Mutations in a minibinder against a Microbacterium YbaB/EbfC family protein

The surface this binder covers is an exposed strand edge, the sheet face beside it and a neighbouring helix on a YbaB/EbfC DNA-binding family protein from Microbacterium. Small hydrophobic side chains fill the middle of the patch, with charged residues around them.

Target sequence: MSMKQETDGHPADNLALASVLVGSLPRTLMTQEAPTRYTVEAVFSRRPGGDEVRGLLGPETREILASSGYPNVALVVSDRRLEIHNTNLEELREGLARVLAMRLAEISELTRSAKEASASSARSVAARELERVAAVTELAEMVSFAIPPMPDDGADQRARTYRSQIEAWSGTTSAPR

Starting minibinder, 63 residues: SYEVLPIGPVPEELSAKIDRLKDLLDQGEISKDEFLEAAFKAIREAREAAGEDADFEFVFYFD

Every structure and binding outcome here is a prediction, with no affinity measurement behind it.

In the starting model, the binder's second strand pairs with the target's edge, through backbone hydrogen bonds from binder F60 and F62. The binder's second helix lays K32, L36 and F40 across the sheet, while its E57 and R47 meet R62 on the target helix. Each round mutates the parent, meaning the best design so far, and is judged against it.

Round 1 tries V10P/E57D/F58Y, and the modelled interaction gets weaker. In the parent, V10 is a loop residue with no steady target contact and F58 only grazes target L57, whereas E57 lies against target R62 and forms a salt bridge. That makes the shortened acid a natural suspect, but the variant cannot be placed reliably on the target, and this round does not separate the mutations.

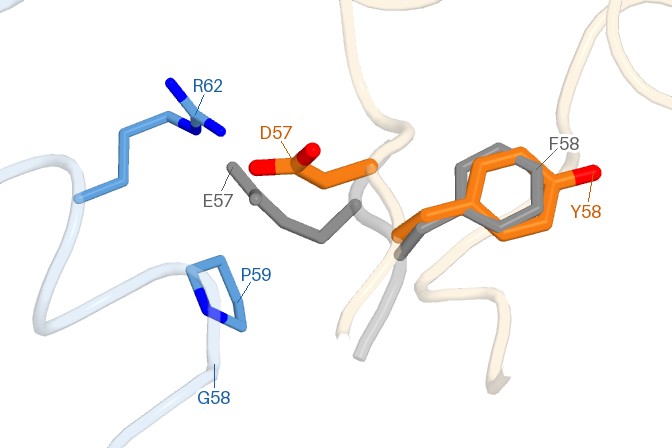
Binder E57D and F58Y are overlaid on the parent's pose near target G58, P59 and R62, with old side chains gray, new ones orange and target residues blue. These views use one predicted model apiece and draw its polar contacts as dashes; the text counts only contacts that most of the models share.

In round 2, F40R brings a large predicted loss. The phenylalanine reaches from the second helix onto target A74, V76 and H85, and its replacement leaves no dependable bound model. This mostly nonpolar patch probably suits a flat ring and offers little compensation for burying a charge.

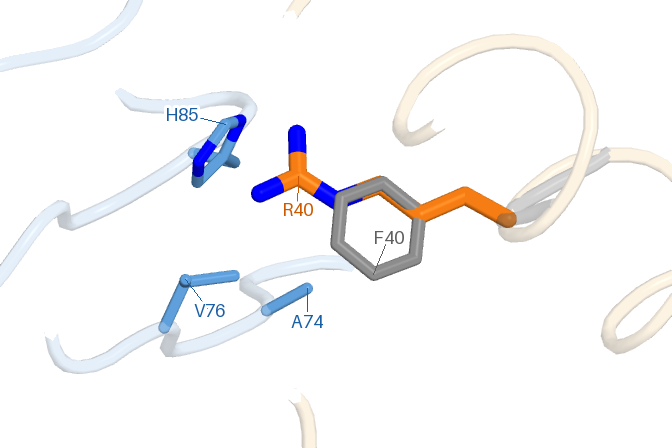
Binder F40R is overlaid on the parent's pose beside target A74, V76 and H85.

Round 3 combines K32R/F60P/D63L and is predicted to diminish binding sharply. Parent K32 hydrogen-bonds to target S78 and pairs with E83, and the binder's terminal D63 forms a salt bridge with the target's R47. Binder F60 covers target V76 and bonds to the backbone of V77. Proline lacks an amide hydrogen and fits poorly in a strand, so broken pairing is plausible, though with no trustworthy pose the other mutations cannot be cleared.

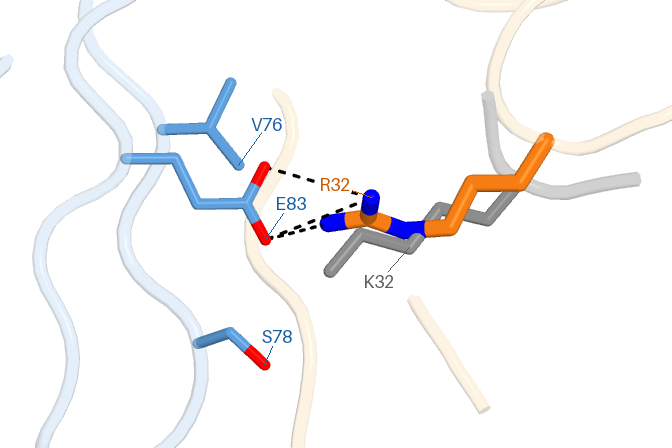
Binder K32R is shown with target V76, S78 and E83.

Round 4 takes E57D alone, and the result is a predicted loss. Aspartate keeps the charge but is one methylene shorter, which suggests that the salt bridge to target R62 depends on reach, although the new geometry is unresolved. This mutation could account for round 1, without showing that its companions there are harmless.

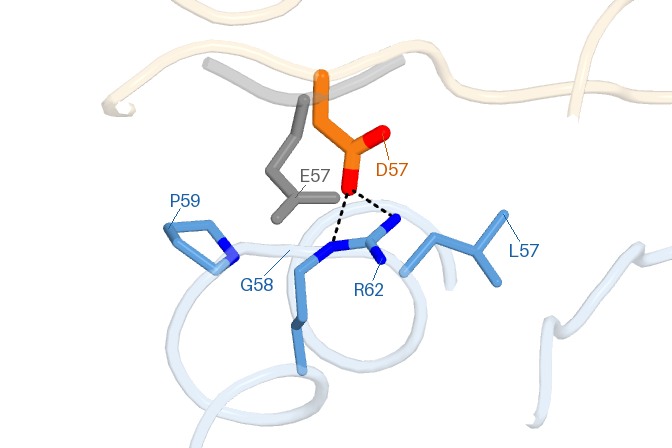
Binder E57D is shown among target L57, G58, P59 and R62.

With R47Y in round 5, the modelled interaction gets weaker. Binder R47, on the second helix, rests against target R62, so one might expect removing a positive charge to help. Perhaps the arginine's packing outweighs the repulsion, or a rigid ring fits badly there. The variant's placement is too uncertain to say.

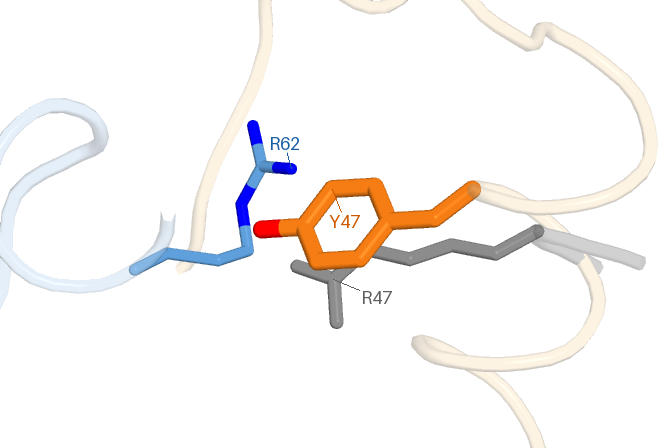
Binder R47Y appears next to target R62.

Round 6, L36Y/E57D/D63E, gives a large predicted loss. Parent L36 sits on target V76, where a bulkier, more polar tyrosine may crowd the sheet, and D63E lengthens an acid already near target D79. No convincing complex emerges. The loss exceeds that of E57D alone, so one or both of the other mutations probably add to it.

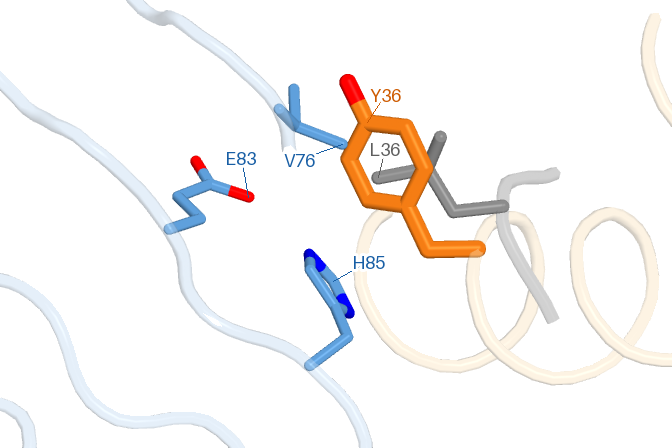
Binder L36Y is shown with target V76, E83 and H85.

F62I, in round 7, is predicted to diminish binding greatly. Binder F62 does two jobs: its ring lies over target V76 and S78, and its backbone bonds to V77 and D79. Isoleucine is hydrophobic and comfortable in strands, yet the variant finds no settled position. I read that as a need for the ring's breadth and reach.

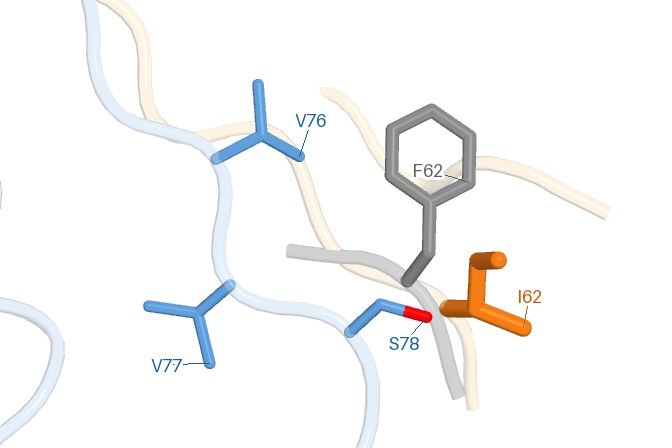
Binder F62I is shown against target V76, V77 and S78.

Round 8 introduces R47E/F60Y/Y61F, and the modelled interaction gets much weaker. An acid at binder position 47 could in principle attract target R62. Meanwhile F60Y adds a hydroxyl near target V76, and Y61F removes one from the ring that contacts target V53 and V77. Each looks chemically reasonable, and without a reliable pose the contacts do not explain the result.

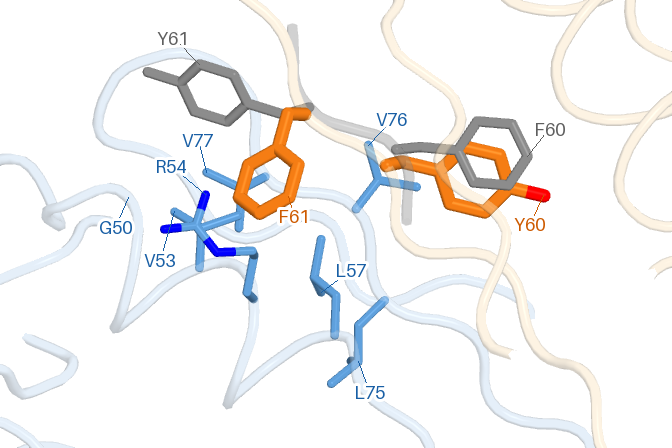
Binder Y61F and F60Y are overlaid on the parent's pose, with target residues including V53, L57, V76 and V77.

For L36R/F40R/A49S in round 9, the predicted loss is large. Binder A49 has no lasting contact with the target, but L36 and F40 together cover target V76, and both become charged. The variant cannot be docked with confidence. F40R is already very costly alone, so we learn little about the other two mutations.

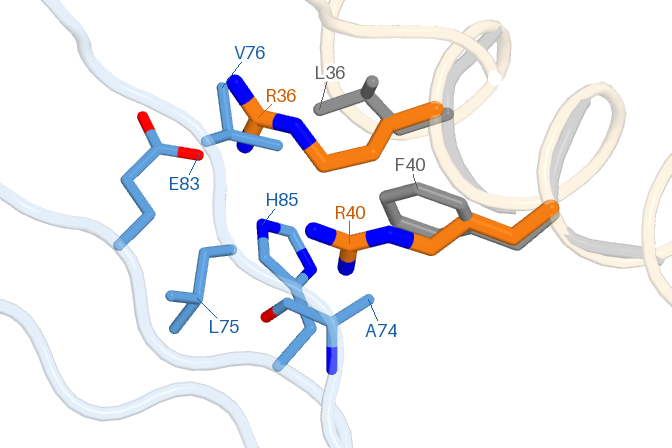
Binder F40R and L36R are overlaid on the parent's pose near target A74, V76, E83 and H85.

Round 10 tests F62K, which is predicted to diminish binding severely. A lysine here might seem able to reach target D79, but no credible pose supports that pairing. As with isoleucine, the likely cost is the missing aromatic surface over target V76 and S78, which a thin, flexible chain would replace poorly.

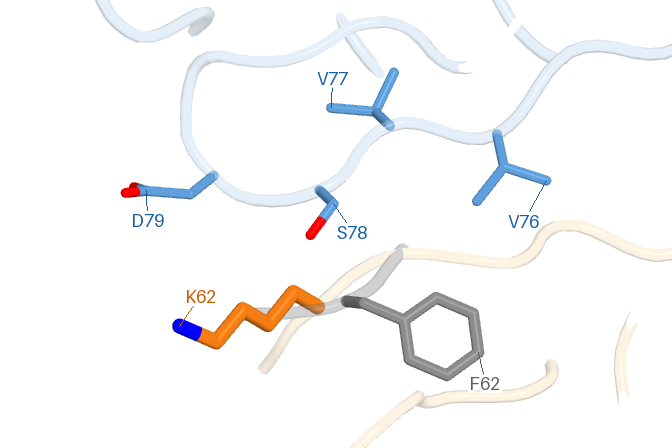
Binder F62K is shown along target V76, V77, S78 and D79.

In round 11, F60V makes the modelled interaction much weaker. Valine can in principle keep the backbone hydrogen bond to target V77, but it offers far less surface to V76. Although the bound arrangement is uncertain, this suggests that strand propensity is not enough and that the large side chain matters too.

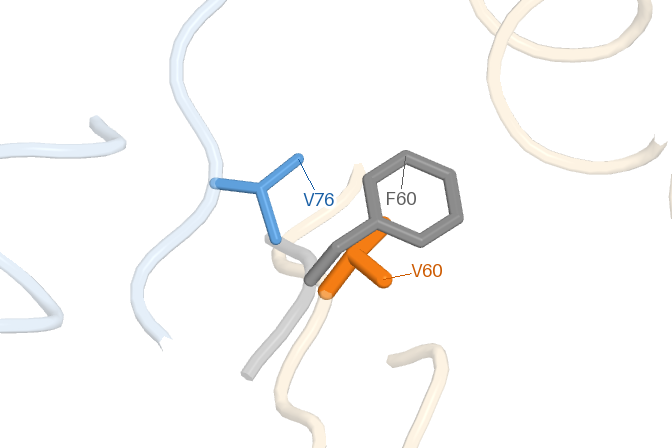
Binder F60V is shown beside target V76.

Round 12 makes E57G, with a large predicted loss. Glycine removes the side chain that both touches target R62 and balances its charge, and it may loosen the binder's second strand. There is no firm pose to inspect, but the trend makes sense: shortening this acid costs something, and deleting it costs more. The starting design is still the parent.

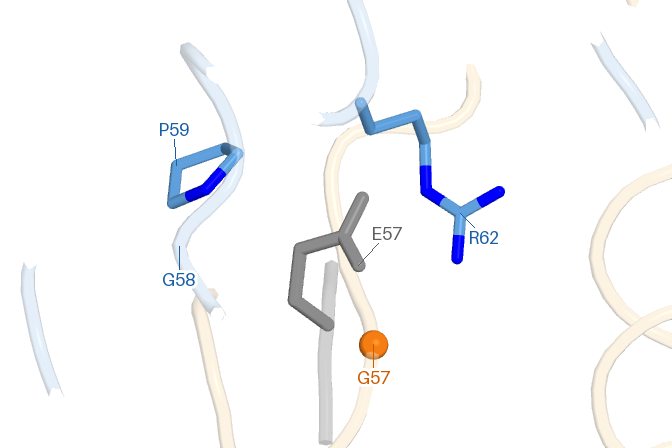
Binder E57G is overlaid on the parent's pose near target G58, P59 and R62.

Round 13 makes L5Y, with a large predicted gain. The leucine, on the binder's first strand, has no consistent contact with the target, whereas tyrosine lies against R54 on the target helix. Aromatic rings pair well with arginine, along its aliphatic stem or against its guanidinium group, so the gain probably comes from widening the interface. This variant becomes the parent.

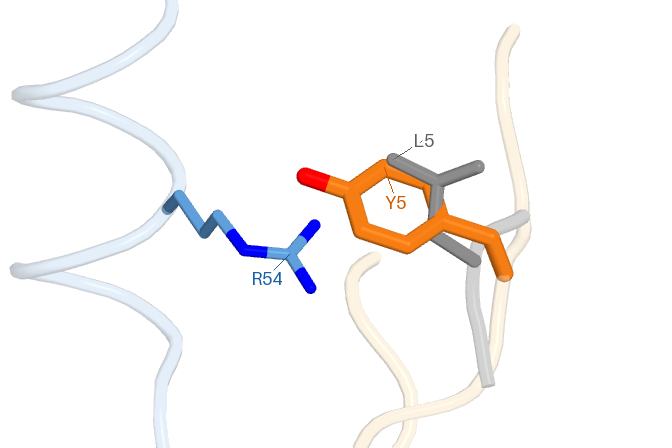
Binder L5Y is shown beside target R54.

Round 14 adds I7L/A54D/D63K and is predicted to boost binding. On the first strand, residue 7 shifts its contact from target P59 to G58. Binder loop residue 54 only brushes target R62, before and after. In this parent D63 is in marginal contact with target R47 and D79, and K63 keeps just the light touch on D79. Both new charges complement their target neighbours, which may help, but no single mutation can be credited. All three are carried forward.

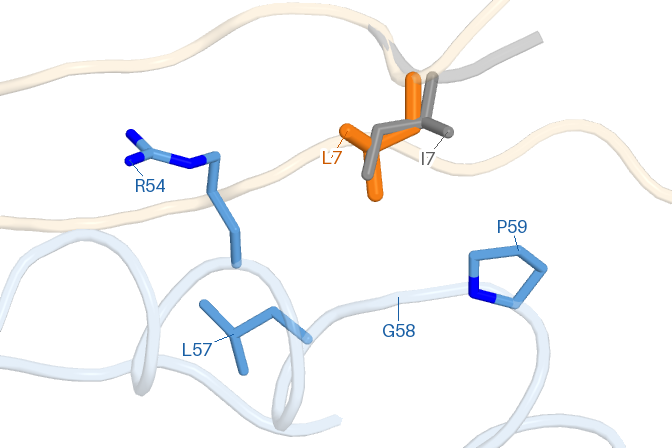
Binder I7L is shown with target R54, L57, G58 and P59.

With F62N in round 15, the modelled interaction gets far weaker. The parent's ring still covers target V76 and S78, and the small, polar asparagine yields no well-defined complex. Branched, charged and neutral polar replacements have now all fared badly, which points to the phenyl ring itself as the useful feature.

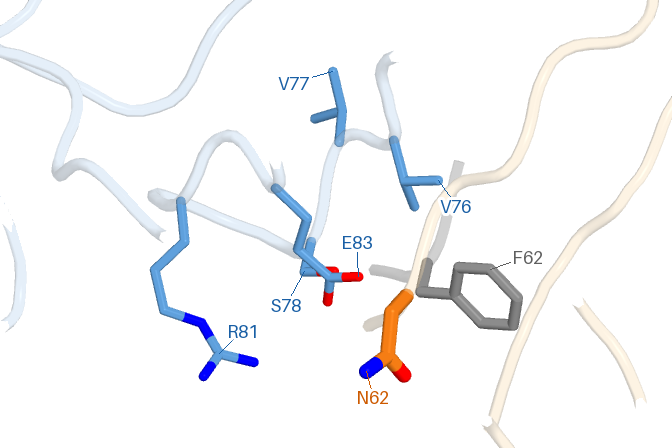
Binder F62N is shown with target V76, V77, S78, R81 and E83.

Round 16 applies L7I, restoring the starting residue, and the modelled interaction gets stronger. Where leucine meets target G58, isoleucine contacts R54 and P59. Binder E57 also moves its packing from target R62 to G58, while keeping the salt bridge. The branched side chain seems to fit this helix better, which implies that the gain in round 14 comes from A54D, D63K or both. This variant is the new parent.

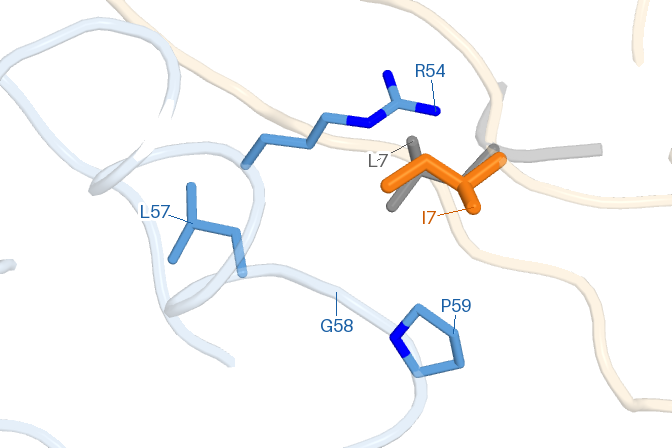
Binder L7I is shown with target R54, L57, G58 and P59.

F56L, in round 17, is predicted to diminish binding greatly. This loop phenylalanine hardly reaches target R62 and leucine makes no steady contact, so direct packing explains little. The changes lie elsewhere: binder I7 loses target R54, binder D54 loses a backbone hydrogen bond to target R62, and binder E57 shifts from target G58 back onto R62. Binder D55 also comes near the like-charged target E63. F56 probably supports the loop shape that positions these residues.

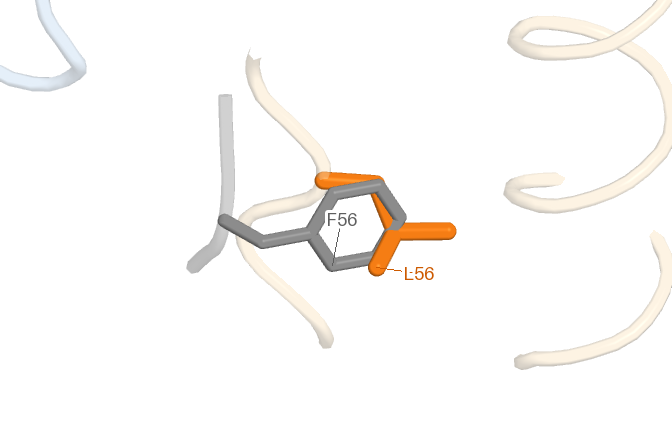
Binder F56L is shown with no target residue near enough to draw.

Round 18 tries K32E/R47K/F56Y and gives a large predicted loss. Parent K32 bonds to target S78 and E83, though it also lies near the positive R81. Reversing its charge might suit that arginine, but would set an acid against E83. The other mutations alter the binder arginine beside target R62 and the loop ring that proved sensitive in round 17. With no reliable pose, the cost cannot be divided among them.

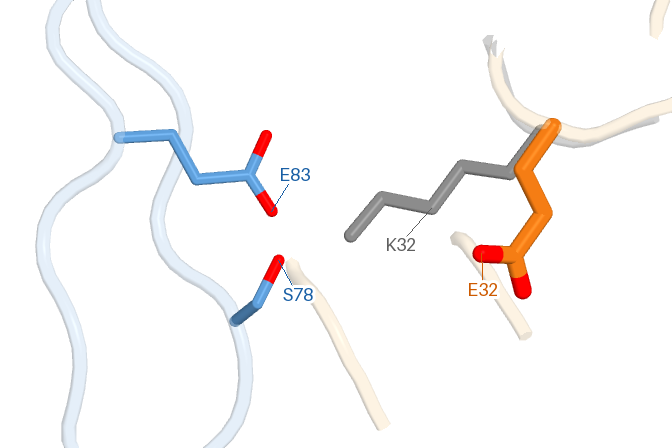
Binder K32E is overlaid on the parent's pose near target S78 and E83.

The best design overall is the one from round 16, which differs from the start by L5Y/A54D/D63K. Its interface is modelled with confidence, and its predicted binding is much stronger than the starting design's.

Final sequence: SYEVYPIGPVPEELSAKIDRLKDLLDQGEISKDEFLEAAFKAIREAREAAGEDDDFEFVFYFK

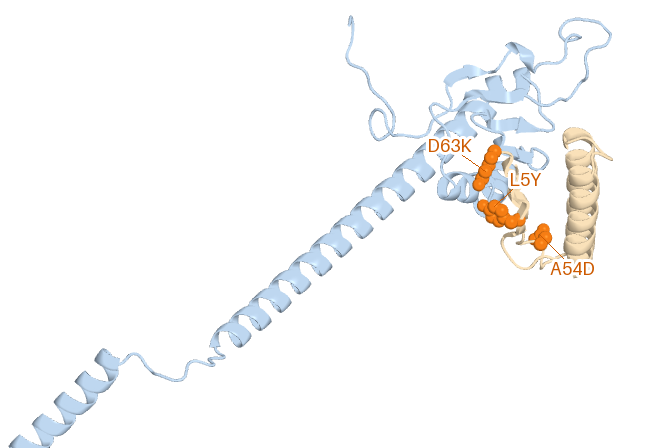
The whole final complex is shown with the target pale blue, the binder pale orange and the side chains that differ from the start as orange spheres.

Against this target, the predictions favor a binder strand that pairs with the backbone at target V77 and D79, with large hydrophobic side chains gathered around target V76. Phenylalanine at binder positions 40, 60 and 62 has the clearest support, each from single mutations. Binder L36, V59 and Y61 complete the nonpolar contact, and K32 links to target S78 and E83, though none of these is tested alone.

Along the target helix, the models prefer binder tyrosine at 5 and isoleucine at 7 against target R54, and a full-length glutamate at 57 to reach target R62. They also favor keeping binder R47 and F56, whose value is not obvious from their contacts. An acid at binder position 54 and a lysine at 63 are supported only as a pair. The changes to avoid are putting charge into the hydrophobic centre, trading its rings for smaller side chains, shortening the glutamate at 57 and, probably, placing proline in the pairing strand.